The starting design is a 65-residue minibinder whose two helices lie against a largely helical target, a hemin receptor from Kordiimonadales.

Target sequence: MTPDDVAKLQYSFGQMVPKKDEIAKVFYERLFEVAPAVRPLFKGSIEEQGQKLVMALRQIVLSLKQPNELTTFLKGLGERHVGYGAVAAHYDVVGGVLLWTFENVMGNDFTPELKELWGGAYGVISAAMQEAAASLEPAE

Starting binder: SEEIARLSREIAERHDRQAREMREIFEALGGSGPEAEFDLRLARLPQFLFDALSEYAKVMERRNQ

The two are predicted to dock like this:
Amino acid sequence: MTPDDVAKLQYSFGQMVPKKDEIAKVFYERLFEVAPAVRPLFKGSIEEQGQKLVMALRQIVLSLKQPNELTTFLKGLGERHVGYGAVAAHYDVVGGVLLWTFENVMGNDFTPELKELWGGAYGVISAAMQEAAASLEPAE
Amino acid sequence: SEEIARLSREIAERHDRQAREMREIFEALGGSGPEAEFDLRLARLPQFLFDALSEYAKVMERRNQ
């Protein structure tokens, strides 16, 4: 990822900050729309979940220039959680809902280029989690 | 680092407890079979991932003080 790509993502996140509560609300509304059966499985406050989403986005942006410590942390988590069985399809649903949310809330500020950049940044996170799970369950 | 390793363990333990509670709800709602298991894991993933990244962010902020 180039320094210019990082700067674009940082600027994009800056535009999202004033709309953070709407982004969080729309993310979970969309998730429940595409997967209605998950709604009763959320016990925590959606507002609290939304704050964690916003903090997560900020940390992804902050880590783009030097992702090694973050990806090491995520790999450690993935190794400890392999039993939950989250696979590529789960990560794809979450990523798709996230990008849809950005398109829906940000409108013209969320360009096709930003969709590719944010998708790539999420992809690094997703790959780190999935790579660790795969390393603990070698093929027979 | 030791701090990151401890954080990873604490997050994992918290989410193991939450996963057991969520499975109880899932079973009480009649959940079974691969389609319902997909939904259960889909419900877990954003809660786990965003919590973990949020907690990591707090550690990084303290280091940058």

The binder's first helix runs past the target's F73, R80 and Y84. Its second helix supplies most of the interface, setting hydrophobic side chains against the target's L31, V38, L53 and H90 and forming salt bridges with its K52, R58 and E69. All structures and binding changes here come from computation, and none has been measured. Every mutation is made in the binder, on the best design so far, called the current lead.

## Round 1: L7D+R41F+R63F

Binder L7 rests on target F73, binder R41 hydrogen-bonds to the backbone of target Y84, and binder R63 pairs with target E69. Should we expect L7D+R41F+R63F to improve the design?

Result: No, expect a steep decline. The variant has no reliable predicted pose, so its contacts are unknown. Putting a charge beside an aromatic ring while removing two polar interactions could explain this, but no single mutation can be blamed.

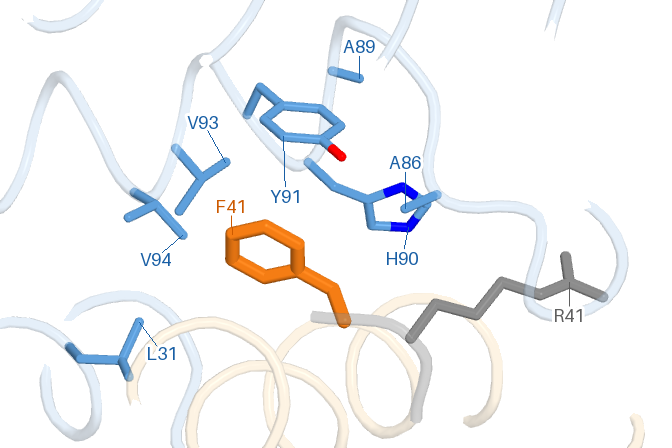
R41F, with the variant overlaid on the earlier pose near target A89, H90 and Y91; close-ups show the old side chain in gray, the new one in orange and target residues in blue. Each close-up shows one of several predicted models, with close polar atoms joined by dashes; the discussion ignores those that don't recur across predictions.

## Round 2: I25R

Binder I25, in the first helix, leans on target K43. What would you expect I25R to do to binding?

Result: It is predicted to strengthen it. The arginine packs against target L41 and hydrogen-bonds to the backbone of target P40. That bond may outweigh the repulsion from the target's nearby K43. I25R joins the lead.

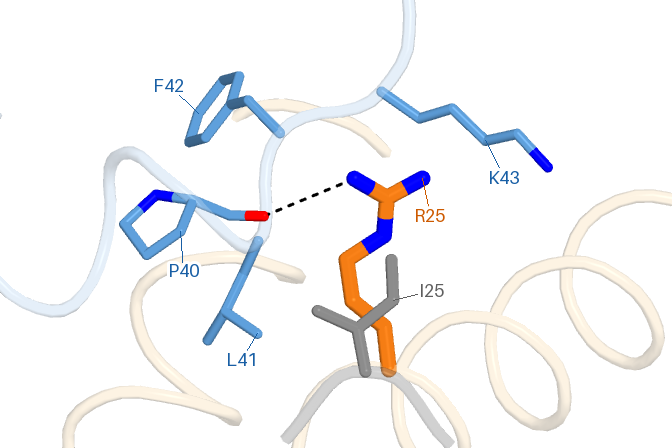
I25R beside target P40, L41 and K43.

## Round 3: Q47Y

Binder Q47, in the second helix, touches target F42. Would Q47Y tighten or loosen the grip?

Result: Neither, the model suggests. The tyrosine keeps that contact and adds target Q49, while hydrogen bonds to the backbone of target Y84 disappear elsewhere. Gains and losses may cancel, and the lead stays as it is.

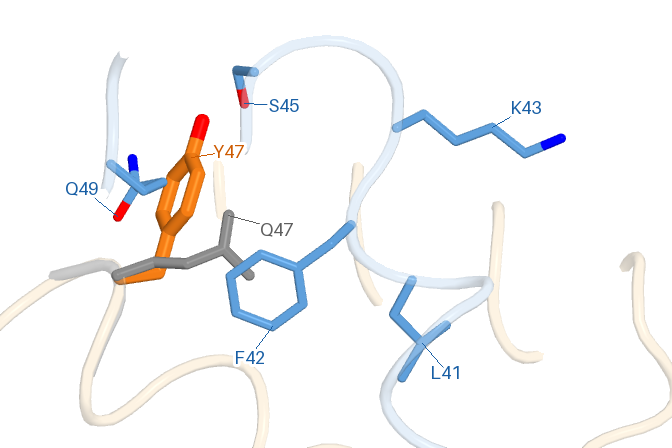
Q47Y near target F42 and Q49.

## Round 4: S8D+P46V

Binder S8 grazes target F73, and binder P46, within the second helix, sits against target V94. Is there any binding penalty from S8D+P46V?

Result: None; the prediction is a bonus. The aspartate forms a salt bridge with target R80, and the valine nestles among target Y28, L31 and F42. Replacing proline also restores a backbone hydrogen-bond donor, which may steady the helix. Either mutation could be responsible, and both are carried forward.

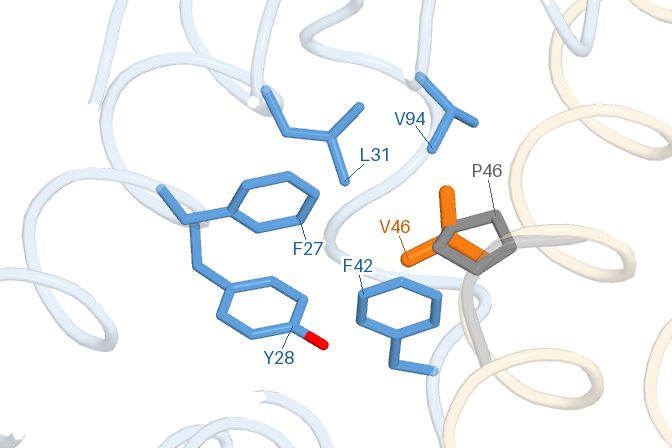
P46V among target Y28, L31 and F42.

## Round 5: A12E+F50W+Y56D

Binder A12 touches target R80, and binder F50 sits among target F27, K52 and L53. Binder Y56 lies against target Q59, L70 and F73, hydrogen-bonding to the L70 backbone. Should A12E+F50W+Y56D go into the design?

Result: No; it seems to undermine predicted binding badly. The glutamate pairs with target R80, but binder D8 loses its own bridge there. The tryptophan reaches further, to target A56 and V94, while the new aspartate keeps only target F73. Losing the tyrosine's packing is a plausible cause, though the mutations cannot be separated.

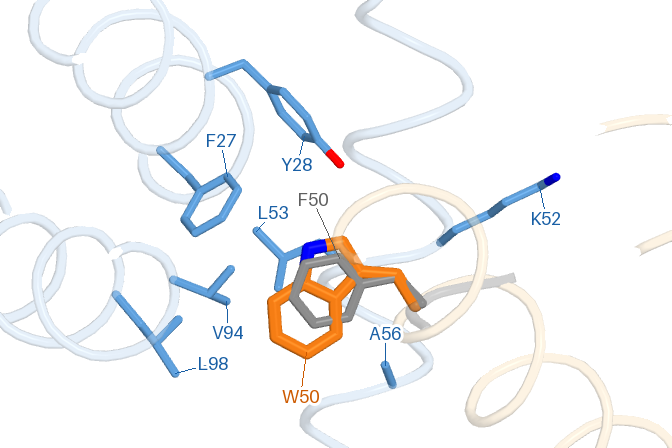
F50W among target F27, K52, L53 and A56.

## Round 6: F48G

Binder F48 packs against target H81 and Y84. What is the effect of F48G?

Result: Neutral, as modelled. Glycine only brushes target L77 and H81, so the ring apparently contributes little overall despite touching the target. The lead keeps F48.

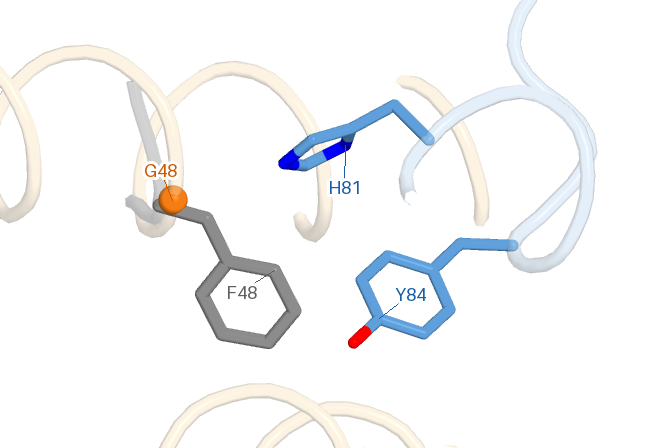
F48G next to target H81 and Y84.

## Round 7: F38L

Binder F38, early in the second helix, covers target A89, H90 and V93 and makes a backbone hydrogen bond with H90. If we introduce F38L, should the binder improve?

Result: No, expect a decline. The hydrogen bond survives but the packing goes. Leucine is hydrophobic too, so this patch probably needs the reach and flat face of a ring.

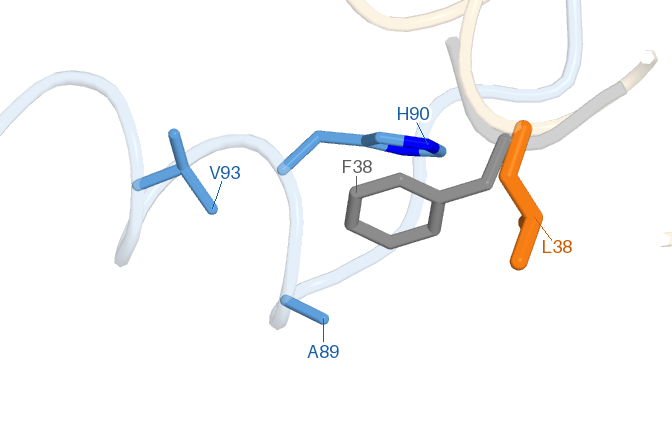
F38L by target A89, H90 and V93.

## Round 8: L7Q+L42R+F48L

Binder L7 touches target F73, and binder F48 touches target H81 and Y84. Binder L42 is surrounded by target L31, V38, H90 and V93. What might L7Q+L42R+F48L do to binding?

Result: It is predicted to weaken it greatly. No trustworthy pose emerges. L42R is the natural suspect, since it pushes a charge into a mostly hydrophobic pocket and position 48 tolerates even glycine, but L7Q may share the blame.

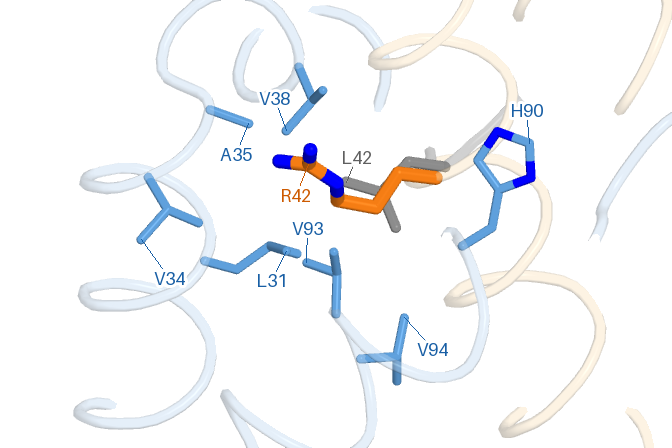
L42R with target L31, V38, H90 and V93.

## Round 9: R44W+L53W

Binder R44 hydrogen-bonds to the backbone of target Y84, and binder L53 fits against target A56, I60 and L74. Would R44W+L53W tighten or loosen the hold?

Result: Loosen it considerably, by the model's estimate. Binder W44 trades the hydrogen bond for packing on target Y84. Binder W53 spreads onto target Q59, L70, F73 and I125, while binder L7 and I11 come off target F73. The extra bulk may displace the first helix, though neither mutation is tested alone.

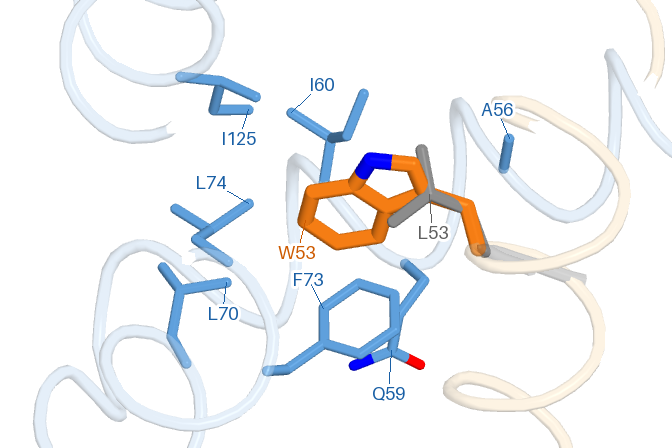
L53W among target A56, I60, F73 and L74.

## Round 10: M60L

Binder M60, near the end of the second helix, rests on target Q59. Does M60L carry a penalty?

Result: None is predicted, and no bonus either. Leucine only skims target Q59 and E69, suggesting that this peripheral contact matters little. M60 stays.

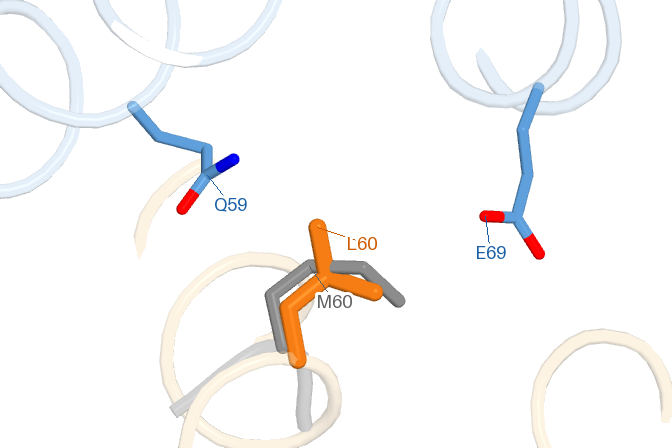
M60L near target Q59 and E69.

## Round 11: L49K

Binder L49, midway along the second helix, packs against target M129. Is L49K worth adopting?

Result: No; it appears to reduce modelled binding. Lysine keeps the contact and adds a hydrogen bond to target Y122, but binder L42 and L45 each lose some packing. One hydrogen bond probably cannot pay for placing a charge in such greasy surroundings.

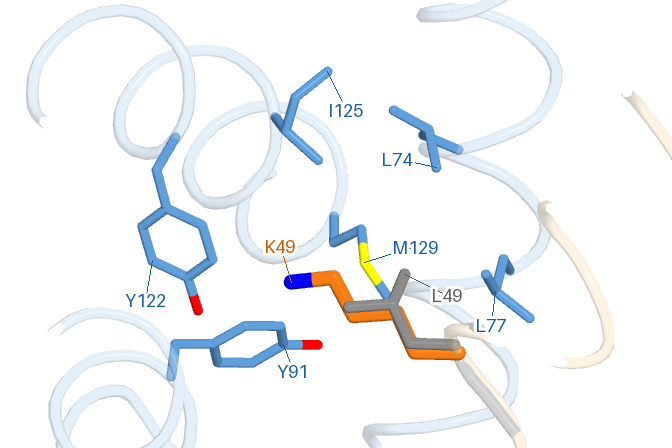
L49K near target Y122, I125 and M129.

## Round 12: R63T

Binder R63, close to the C-terminus, forms a salt bridge with target E69. How does R63T affect binding?

Result: Negatively, in the prediction. Threonine is short and uncharged, and it makes no lasting contact with the target. The salt bridge appears to matter even at the edge of the interface.

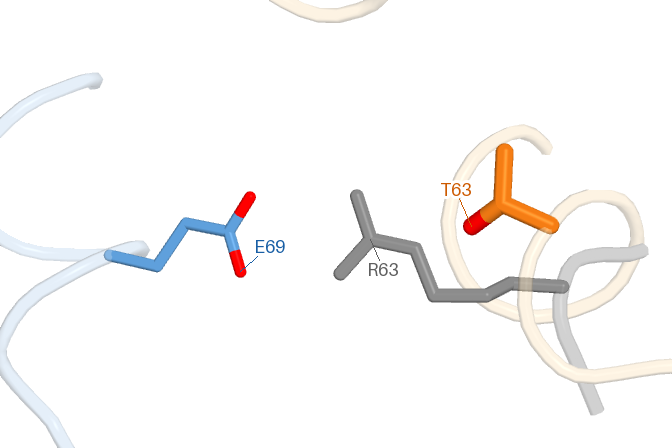
R63T opposite target E69.

## Round 13: D51Y

Binder D51, in the second helix, pairs with target K52. Should we expect a better binder from D51Y?

Result: No, a decline is predicted. Tyrosine packs on the lysine but cannot match its charge, and binder R44 loses its hydrogen bond to target Y84. Charge pairing seems more valuable here than added surface.

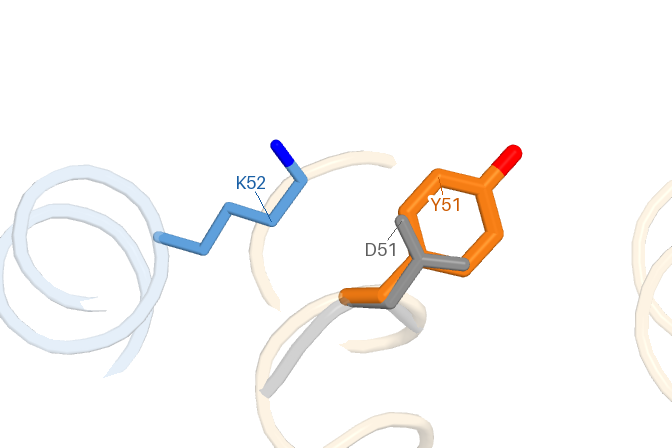
D51Y beside target K52.

## Round 14: D39Q+Q47Y+F48G

Binder D39 touches target A37. Binder Q47 contacts target F42 and, in the current lead, hydrogen-bonds to the backbone of target K43, while binder F48 lies against target H81 and Y84. What would you expect from D39Q+Q47Y+F48G?

Result: Stronger predicted binding. The glutamine packs on target A35 and A37 and hydrogen-bonds to the A37 backbone; unlike aspartate, its amide can donate to a carbonyl. The tyrosine and glycine make only glancing contact. Each of those was neutral alone, which points toward D39Q, but Q47Y was tested on an earlier lead and the mutations may cooperate. All three are carried forward.

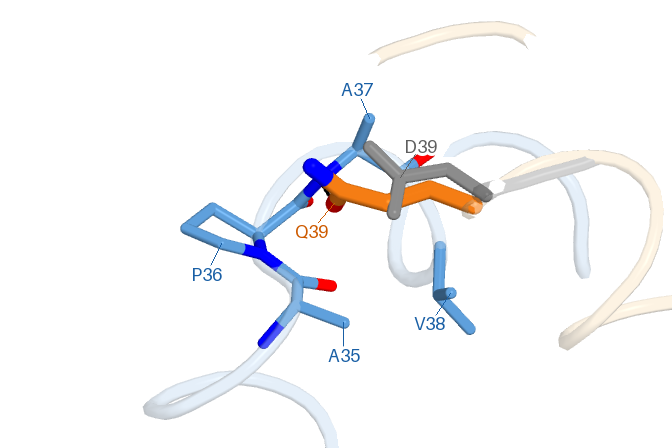
D39Q alongside target A35, P36 and A37.

## Round 15: K58V

Binder K58, late in the second helix, leans on target M55. Would K58V make the grip tighter or looser?

Result: Likely neither, according to the model. Valine hardly reaches the methionine, so this contact appears dispensable. The lead is unchanged.

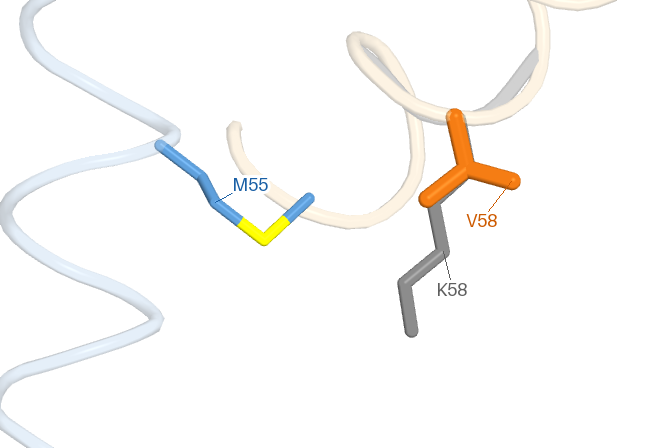
K58V next to target M55.

## Round 16: R25D+Y56D+M60I

Binder R25 hydrogen-bonds to the backbone of target L41 and sits near target K43. Binder Y56 packs on target Q59, L70 and F73, and binder M60 touches target Q59. Is there a cost to R25D+Y56D+M60I?

Result: Yes, a large predicted penalty. Binder D25 gains a salt bridge with target K43 but gives up the backbone bond. Binder D56 hydrogen-bonds to target Q59 but loses target L70, and binder I60 makes little contact. Binder I4 and L7 also leave target F73. Both variants containing Y56D fare very poorly, which implicates it without isolating it.

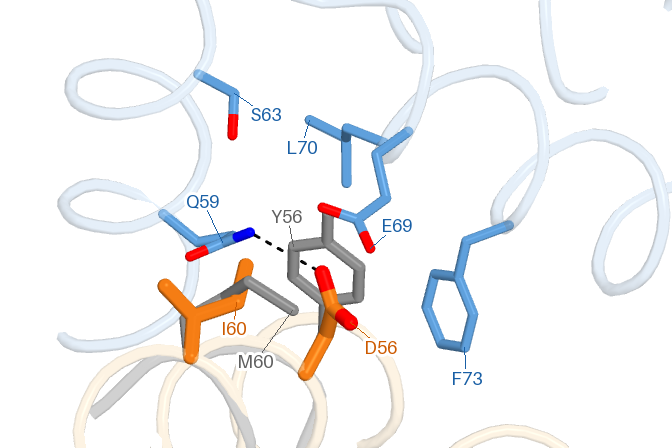
Y56D and M60I near target Q59, L70 and F73.

## Round 17: F50L

Binder F50 now contacts target F27, K52, L53 and V94. Does F50L belong in the design?

Result: It is optional; predicted binding seems unaffected. Leucine retains only target L53, and the contacts do not explain why so much packing can go at no clear cost. F50 stays.

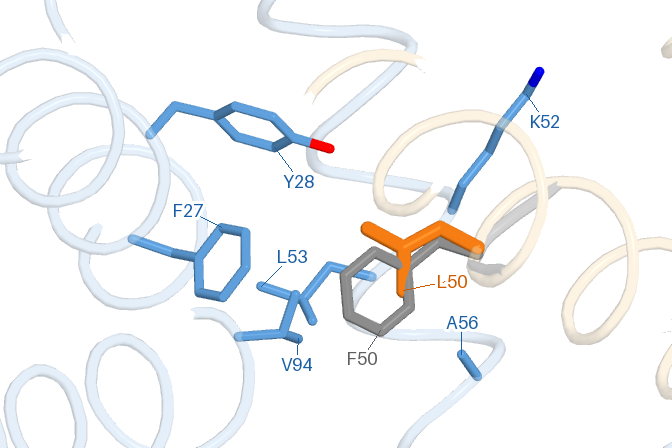
F50L among target F27, K52, L53 and V94.

## The final design

The best design is the lead from round 14, carrying S8D+I25R+D39Q+P46V+Q47Y+F48G. Its modelled interface is confident, and it is predicted to bind far better than the start.

Final binder: SEEIARLDREIAERHDRQAREMRERFEALGGSGPEAEFQLRLARLVYGLFDALSEYAKVMERRNQ

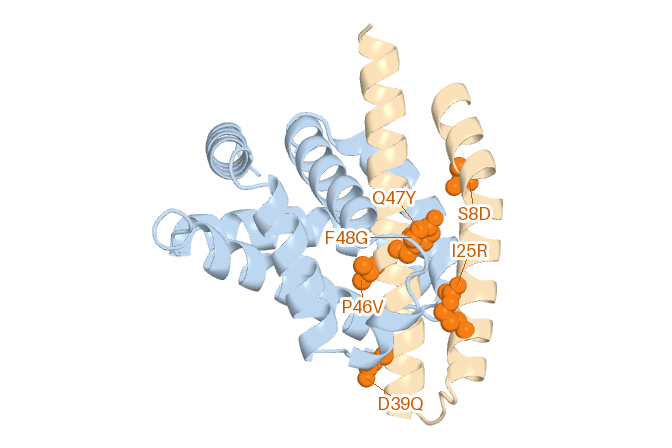
The final complex, with the target in pale blue, the binder in pale orange and side chains that differ from the start as orange spheres.

## What this target wants

The predictions favor a hydrophobic second helix supported by well-placed polar contacts. Single mutations give the clearest guidance: an aromatic ring at binder position 38 over target A89, H90 and V93, a nonpolar residue at 49 against target M129, and arginine at 25 to reach the backbone around target P40 and L41. They also favor keeping the salt bridges from binder D51 to target K52 and from binder R63 to target E69.

Evidence from combined mutations is less certain. It favors leucine at binder positions 7, 42 and 53, tyrosine at 56, valine at 46, aspartate at 8 facing target R80, and glutamine at 39 beside target A37. Binder positions 47, 48, 50, 58 and 60 tolerate the substitutions tried there singly.

The predictions argue against putting charges into hydrophobic sites, giving up those salt bridges and, more tentatively, crowding the interface with tryptophan. Extra contacts alone do not ensure better predicted binding, especially when neighbouring residues lose theirs.